The target is a bacterial flagellar protein.

Target sequence: MDVTTCSRCGKLFNHISGPRICPVCLKEFDDKFPEVKKYVYEHPHTGIAELSEAMDIPAKQIKRWIREERLSFADDSPVGIECEGCGTMIKTGRYCPVCKEKFTKGFGDAAGLNRKPVSAPPRRKDGESKMRFLD

Starting binder sequence: GDLFEELEADFDDDDREYYHDRNFRFYFRLMMRIIRREFREGRRRGESRREALREAKKLYKFYLYLYEKLYKKYFLQ

Every structure and every verdict on binding below is computed, not measured in a laboratory.

## L66E

The starting design is the first best design so far. What happens if L66, on the binder's helix 4, becomes glutamate?

The substitution is predicted to be deleterious, so the starting design stays the best. L66 is greasy and lies against the target's F107. The model gives no reliable placement for E66, so its new contacts are unknown. A likely reason is that a charged side chain is a poor replacement for leucine beside an aromatic ring.

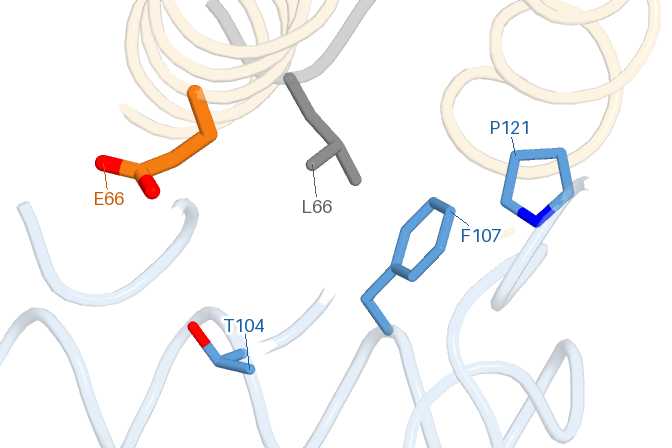
Close-up of L66E, with the old side chain in gray, the new one in orange and the target's T104, F107 and P121 in blue. The close-ups each come from a single predicted structure, whose polar contacts are dashed; only those that persist from model to model count as bonds in the text.

## F62Y

Tyrosine is phenylalanine plus one hydroxyl group. Does the best design so far gain or lose from F62Y, also on helix 4?

It is predicted to bind more weakly, and F62 is kept. The F62 side chain rests against the target's Y95, K100 and F103, while its backbone hydrogen-bonds to Y95. Where Y62 would settle is not predicted with confidence. The ring survives the change, so the added polarity may be what this greasy spot tolerates badly.

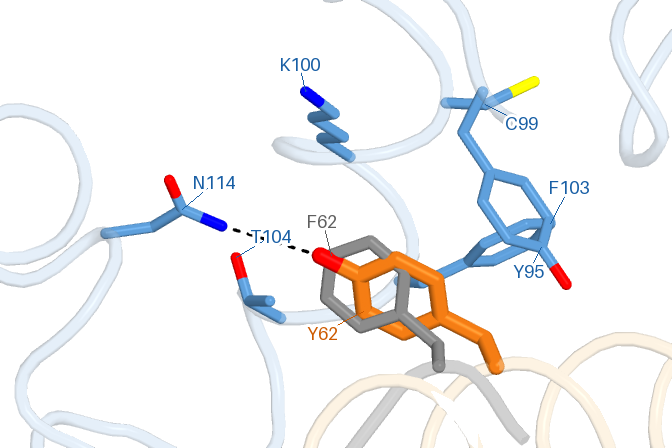
Close-up of F62Y, with the target's Y95, C99, K100, F103, T104 and N114 drawn.

## D13Q, Y63W and K69Y

Three substitutions now arrive together: D13Q on helix 2, and Y63W and K69Y on helix 4. How does the trio compare with the best design so far?

This design is predicted to be deleterious and is not carried forward. Before the change, D13 lightly touches the target's H15, G18, P19 and R20, Y63 lies against F107, and K69 makes slight contact with the target's E69. No dependable placement is available for the new side chains. Two of the changes remove charges that sit near opposite charges, which may contribute, but the trio cannot be untangled.

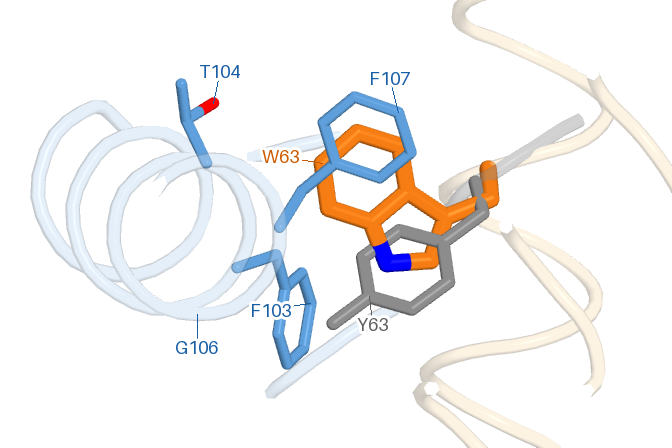
Close-up of Y63W, with the target's F103, T104, G106 and F107 drawn.

## F62N

Position 62 comes up again. What if its phenylalanine becomes asparagine, which is smaller and polar?

The predicted loss is large, and the best design so far is unchanged. F62 again starts out against the target's Y95, K100 and F103, with its backbone hydrogen bond to Y95, and the model cannot settle where N62 goes. Asparagine gives up both the ring and the greasy surface, which probably explains why it fares worse than tyrosine did.

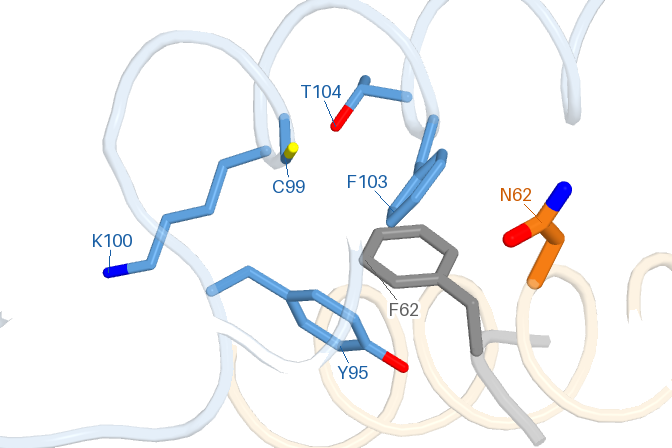
Close-up of F62N, with the target's Y95, C99, K100, F103 and T104 drawn.

## D13Q, L59I and L70D

D13Q returns, this time with L59I and L70D on helix 4. Is this combination an improvement?

It is predicted to bind more weakly than the best design so far, which stays in place. L59 contacts the target's F103, L70 contacts P121, and D13 grazes the stretch from H15 to R20. The new contacts are not reliably modelled. Placing a charge at 70, where a greasy side chain met proline, is a plausible part of the problem, though no single substitution can be blamed.

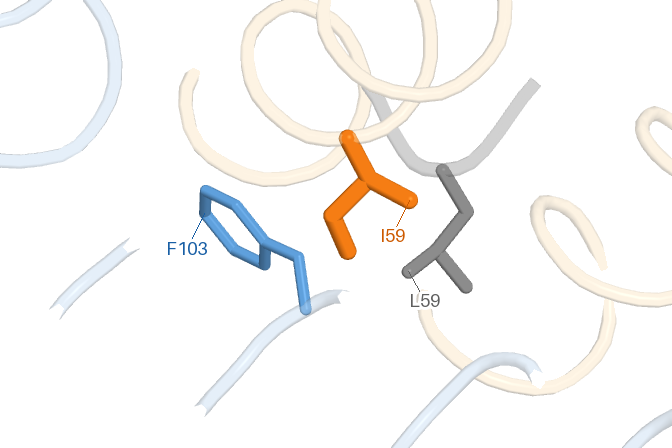
Close-up of L59I, with the target's F103 drawn.

## Y18Q, Y27L, Y63L and K69Q

Here three tyrosines and a lysine change at once: Y18Q on helix 2, Y27L on helix 3, and Y63L and K69Q on helix 4. What does the prediction say?

The design is predicted to be strongly deleterious, so none of the four is kept. Y27 and Y63 both lie against the target's F107, Y18 lightly meets I16 and S17, and K69 is near E69. The replacements have no trustworthy modelled position. Losing aromatic rings around F107 may matter, but the shares of the four remain unknown.

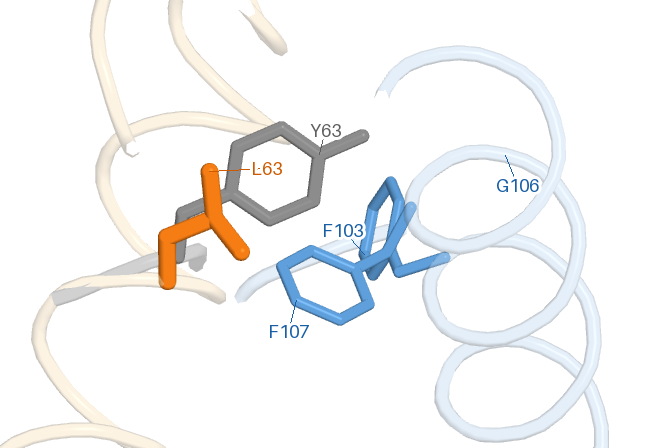
Close-up of Y63L, with the target's F103, G106 and F107 drawn.

## R37F

Would R37, on helix 3, serve better as a phenylalanine?

No: R37F is predicted to be deleterious, and the arginine remains. R37 rests against the target's A110, and the model offers no firm position for F37. These contacts do not explain the loss.

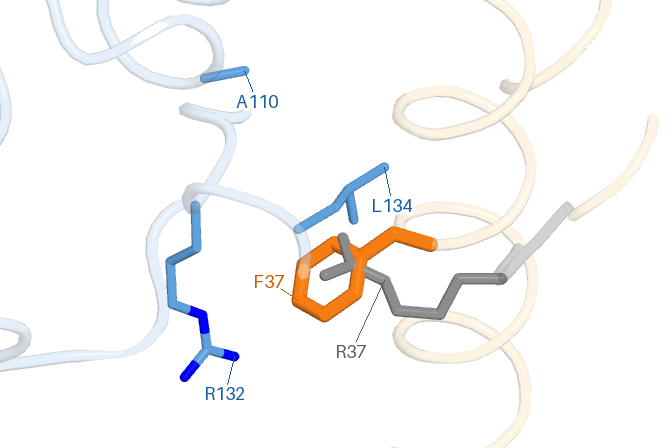
Close-up of R37F, with the target's A110, R132 and L134 drawn.

## E17R

E17 sits on helix 2. What does reversing its charge with E17R do?

It is predicted to be beneficial, and this design becomes the best so far. E17 has no lasting contact with the target, while R17 lightly touches the target's S17 and G18. The substitution is made alone, so the predicted gain belongs to it, but such slight contacts do not fully account for it.

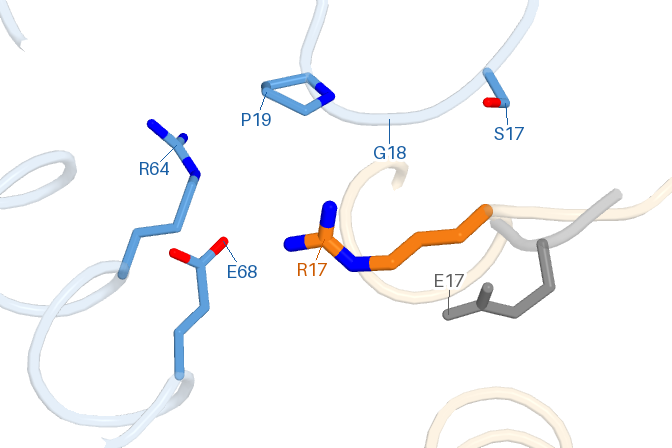
Close-up of E17R, with the target's S17, G18, P19, R64 and E68 drawn.

## D13Y, R17K, Y27K and L30Y

From the design carrying R17, four substitutions follow: D13Y and R17K on helix 2, Y27K and L30Y on helix 3. Do they help?

Predicted binding is much weaker, and the best design so far stands. D13 now forms a salt bridge with the target's R20, R17 brushes S17 and G18, Y27 lies against F107, and L30 meets F107 lightly. The new arrangement is not predicted with confidence. Tyrosine at 13 cannot supply the negative charge that pairs with R20, a likely cost among several possible ones.

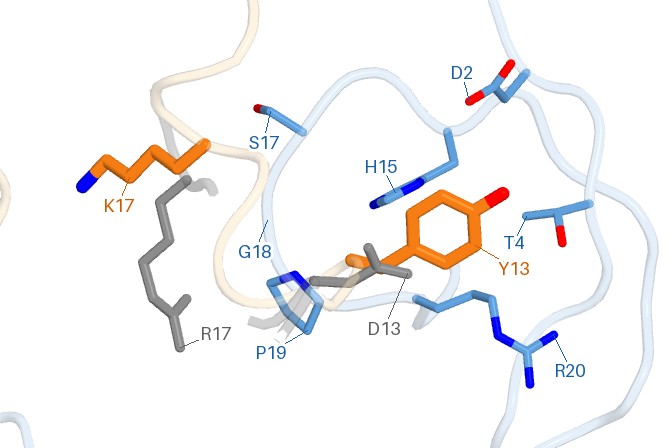
Close-up of D13Y and R17K, with the target's D2, T4, H15, S17, G18, P19 and R20 drawn.

## I34L, E38I and L59Y

Next come I34L and E38I on helix 3, with L59Y on helix 4. Better or worse?

The set is predicted to be strongly beneficial, and all three substitutions are carried forward. L34 keeps the contacts of I34 with the target's F107, A110 and A111. I38 meets F107 and A110, where E38 touched nothing steadily. Y59 keeps F103 and adds G106 and F107.

The binder also shifts. M31 and I35 now reach F107 and E55 forms a salt bridge with K102, while Y27, Y63 and L66 leave F107. Exchanging a charge for a greasy side chain at 38 suits this surface and may help, but the gain belongs to the set.

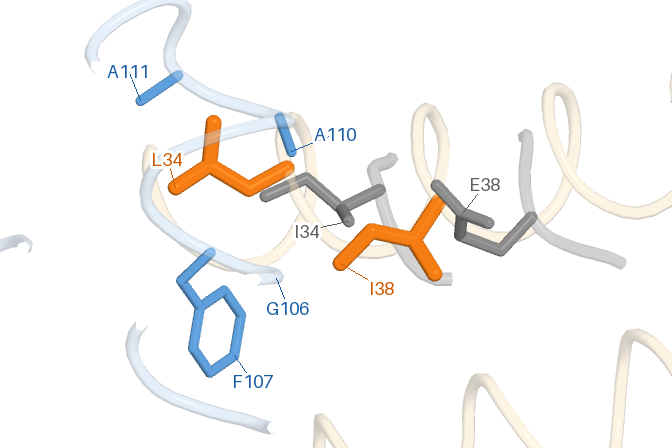
Close-up of I34L and E38I, with the target's G106, F107, A110 and A111 drawn.

## D13Q, F26N and K58V

What becomes of the new best design when D13Q, F26N on helix 3 and K58V on helix 4 are combined?

They are predicted to be strongly deleterious together, and none is kept. D13 loses its contact and salt bridge with the target's R20, because Q13 touches nothing steadily. Position 26 has no steady contact before or after. V58 keeps F103 and adds G85.

The binder shifts again: Y27 regains F107, and Y63 meets F103 and hydrogen-bonds through its side chain to that residue's backbone. In exchange, D14 loses a salt bridge with R64, L34 loses A111 and I35 loses F107. The lost charge pairs are a reasonable suspect.

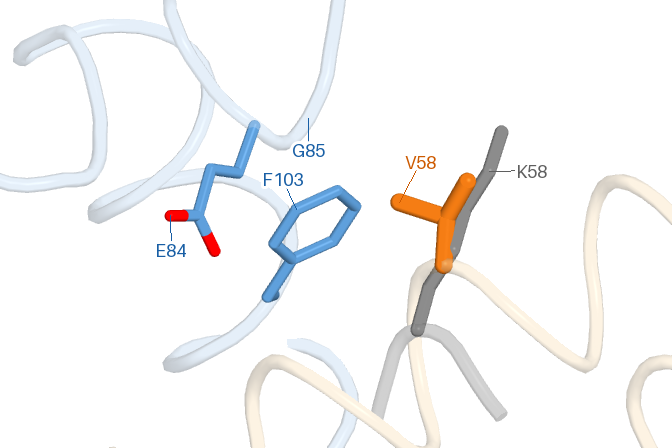
Close-up of K58V, with the target's E84, G85 and F103 drawn.

## I35A, K61Y, Y65F and Y74D

Can the best design so far absorb I35A on helix 3 and K61Y, Y65F and Y74D on helix 4?

Apparently not, since the predicted loss is large and the design is set aside. I35 rests against the target's F107, the backbone of K61 hydrogen-bonds to Y95, and Y65 lies against R94 and Y95. Y74 has no steady contact. The model is unsure of everything that replaces them. Alanine offers F107 less greasy surface than isoleucine, which may be one cause of several.

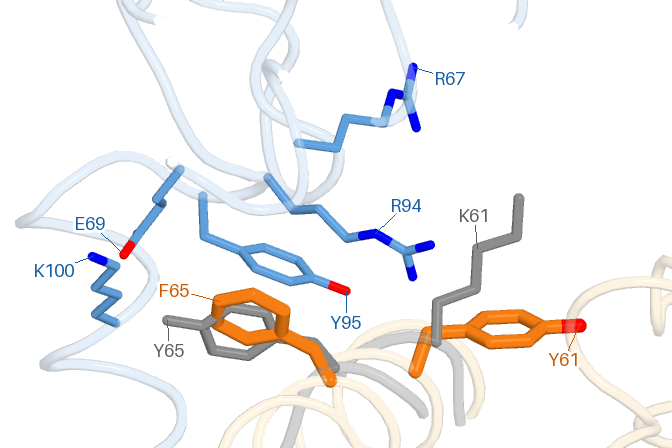
Close-up of Y65F and K61Y, with the target's R67, E69, R94, Y95 and K100 drawn.

## Y27I, E55D, Y65W and F75Y

How does a milder-looking group fare: Y27I on helix 3, with E55D, Y65W and F75Y on helix 4?

It is predicted to bind more weakly, so the best design so far holds. Positions 27 and 75 make no steady contact either way. W65 keeps the target's R94 and Y95 and adds K100, yet D55 loses the salt bridge that E55 makes with K102. Aspartate has the same charge but is shorter, so reach may be the issue, although the four changes are not separated.

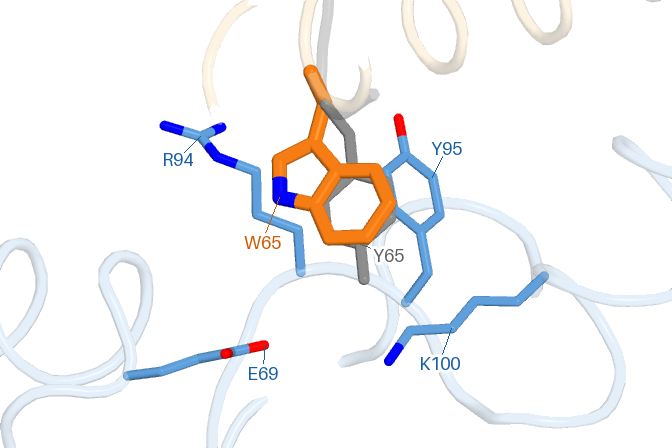
Close-up of Y65W, with the target's E69, R94, Y95 and K100 drawn.

## R17E, F26S and E68K

This design puts glutamate back at 17 and adds F26S and, on helix 4, E68K. Where does that leave it?

It is predicted to be strongly deleterious, and R17 stays. The backbone of R17 hydrogen-bonds to the target's S17 and its side chain rests on G18, whereas E17 has no steady contact. Position 26 touches nothing steadily in either design. The binder's E68 pairs with the target's R94, despite lying near the target's own E68, while K68 brings a positive charge close to R94.

In the shifted arrangement, Y59 gains K102, and Y63 gains F107 and a side-chain hydrogen bond to the backbone of F103. D13 loses R20 and L34 loses A111. Like charges meeting at R94 probably hurt, but the substitutions come as a group.

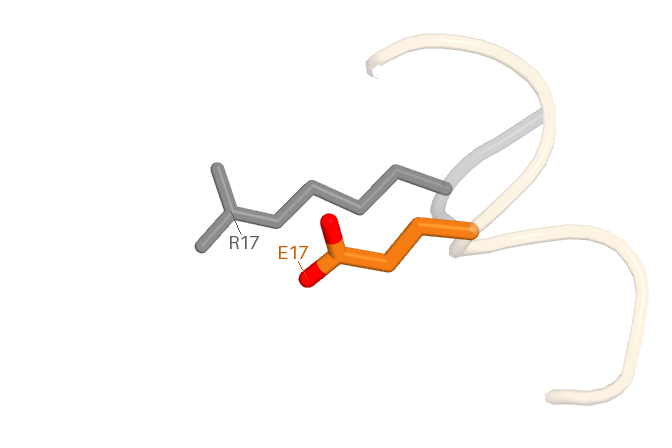
Close-up of R17E, with the old binder laid onto the new pose and no target residue close enough to be drawn.

## G42N, R49H, K58M and L70I

Four substitutions meet the best design so far: G42N on helix 3, and R49H, K58M and L70I on helix 4. What is the verdict?

Together they are predicted to be beneficial, and the resulting design becomes the best so far. M58 stays against the target's F103, as K58 did, and I70 gains contact with F133. Positions 42 and 49 have no steady contact before or after. D14 exchanges its salt bridge with R64 for one with R94, though it also comes near the like-charged E84. Uncharged, greasy methionine may suit F103 better than lysine, but the four are not tested apart.

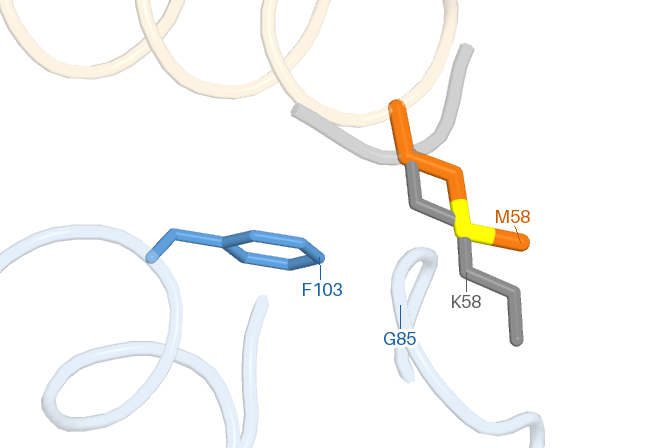
Close-up of K58M, with the target's G85 and F103 drawn.

## L64F

Finally, what does L64F on helix 4 do, changing one greasy side chain for a larger one?

It is predicted to be deleterious and is not adopted. Neither L64 nor F64 has a steady contact with the target. The only other change is that D14 no longer sits near the target's E84, and losing a like-charge neighbor does not explain a worse result. The cause stays open.

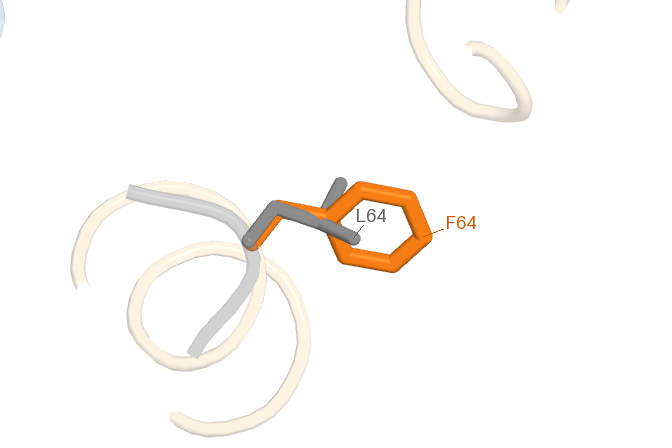
Close-up of L64F, with no target residue close enough to be drawn.

## The best design overall

The best design overall is the one that adds G42N, R49H, K58M and L70I to E17R, I34L, E38I and L59Y. It is predicted to bind much more tightly than the starting design.

Final binder sequence: GDLFEELEADFDDDDRRYYHDRNFRFYFRLMMRLIRRIFRENRRRGESHREALREAKMYYKFYLYLYEKIYKKYFLQ

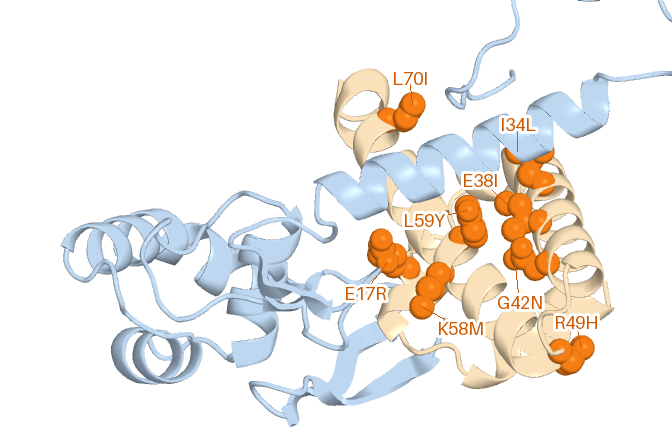
The whole final complex, with the target in pale blue, the binder in pale orange and the side chains that differ from the start as orange spheres.

## What this target wants from a binder

The predictions favor a greasy core around the target's F103, F107 and A110. In the final design, L34, I35, I38, M58, Y59 and F62 supply it. Position 62 gives the clearest lesson: phenylalanine is favored, tyrosine costs something and asparagine costs more, each tested alone. Glutamate at 66 is also unfavorable by itself, at least in the starting arrangement. Tyrosine at 59 and isoleucine at 38 look suitable, but they arrive together with I34L.

Around this core, charge matters. D13 pairs with the target's R20, and every design that replaces it is predicted to do worse, always with other changes present. Arginine at 17 is favored on its own evidence, and the designs that turn it into lysine or glutamate lose, again in company. R37 is best left alone: its side chain finally hydrogen-bonds to the backbone of A110, and phenylalanine there is unfavorable.

Toward the end of helix 4, Y65 lies against R94 and Y95, and both designs that alter it lose, though neither isolates it. At 70, isoleucine appears in a favored group and aspartate in an unfavorable one. The predictions advise against placing charge or small polar groups in the greasy core, removing acidic residues that face the target's arginines, and assuming that a position without contacts, such as 64, is free to change.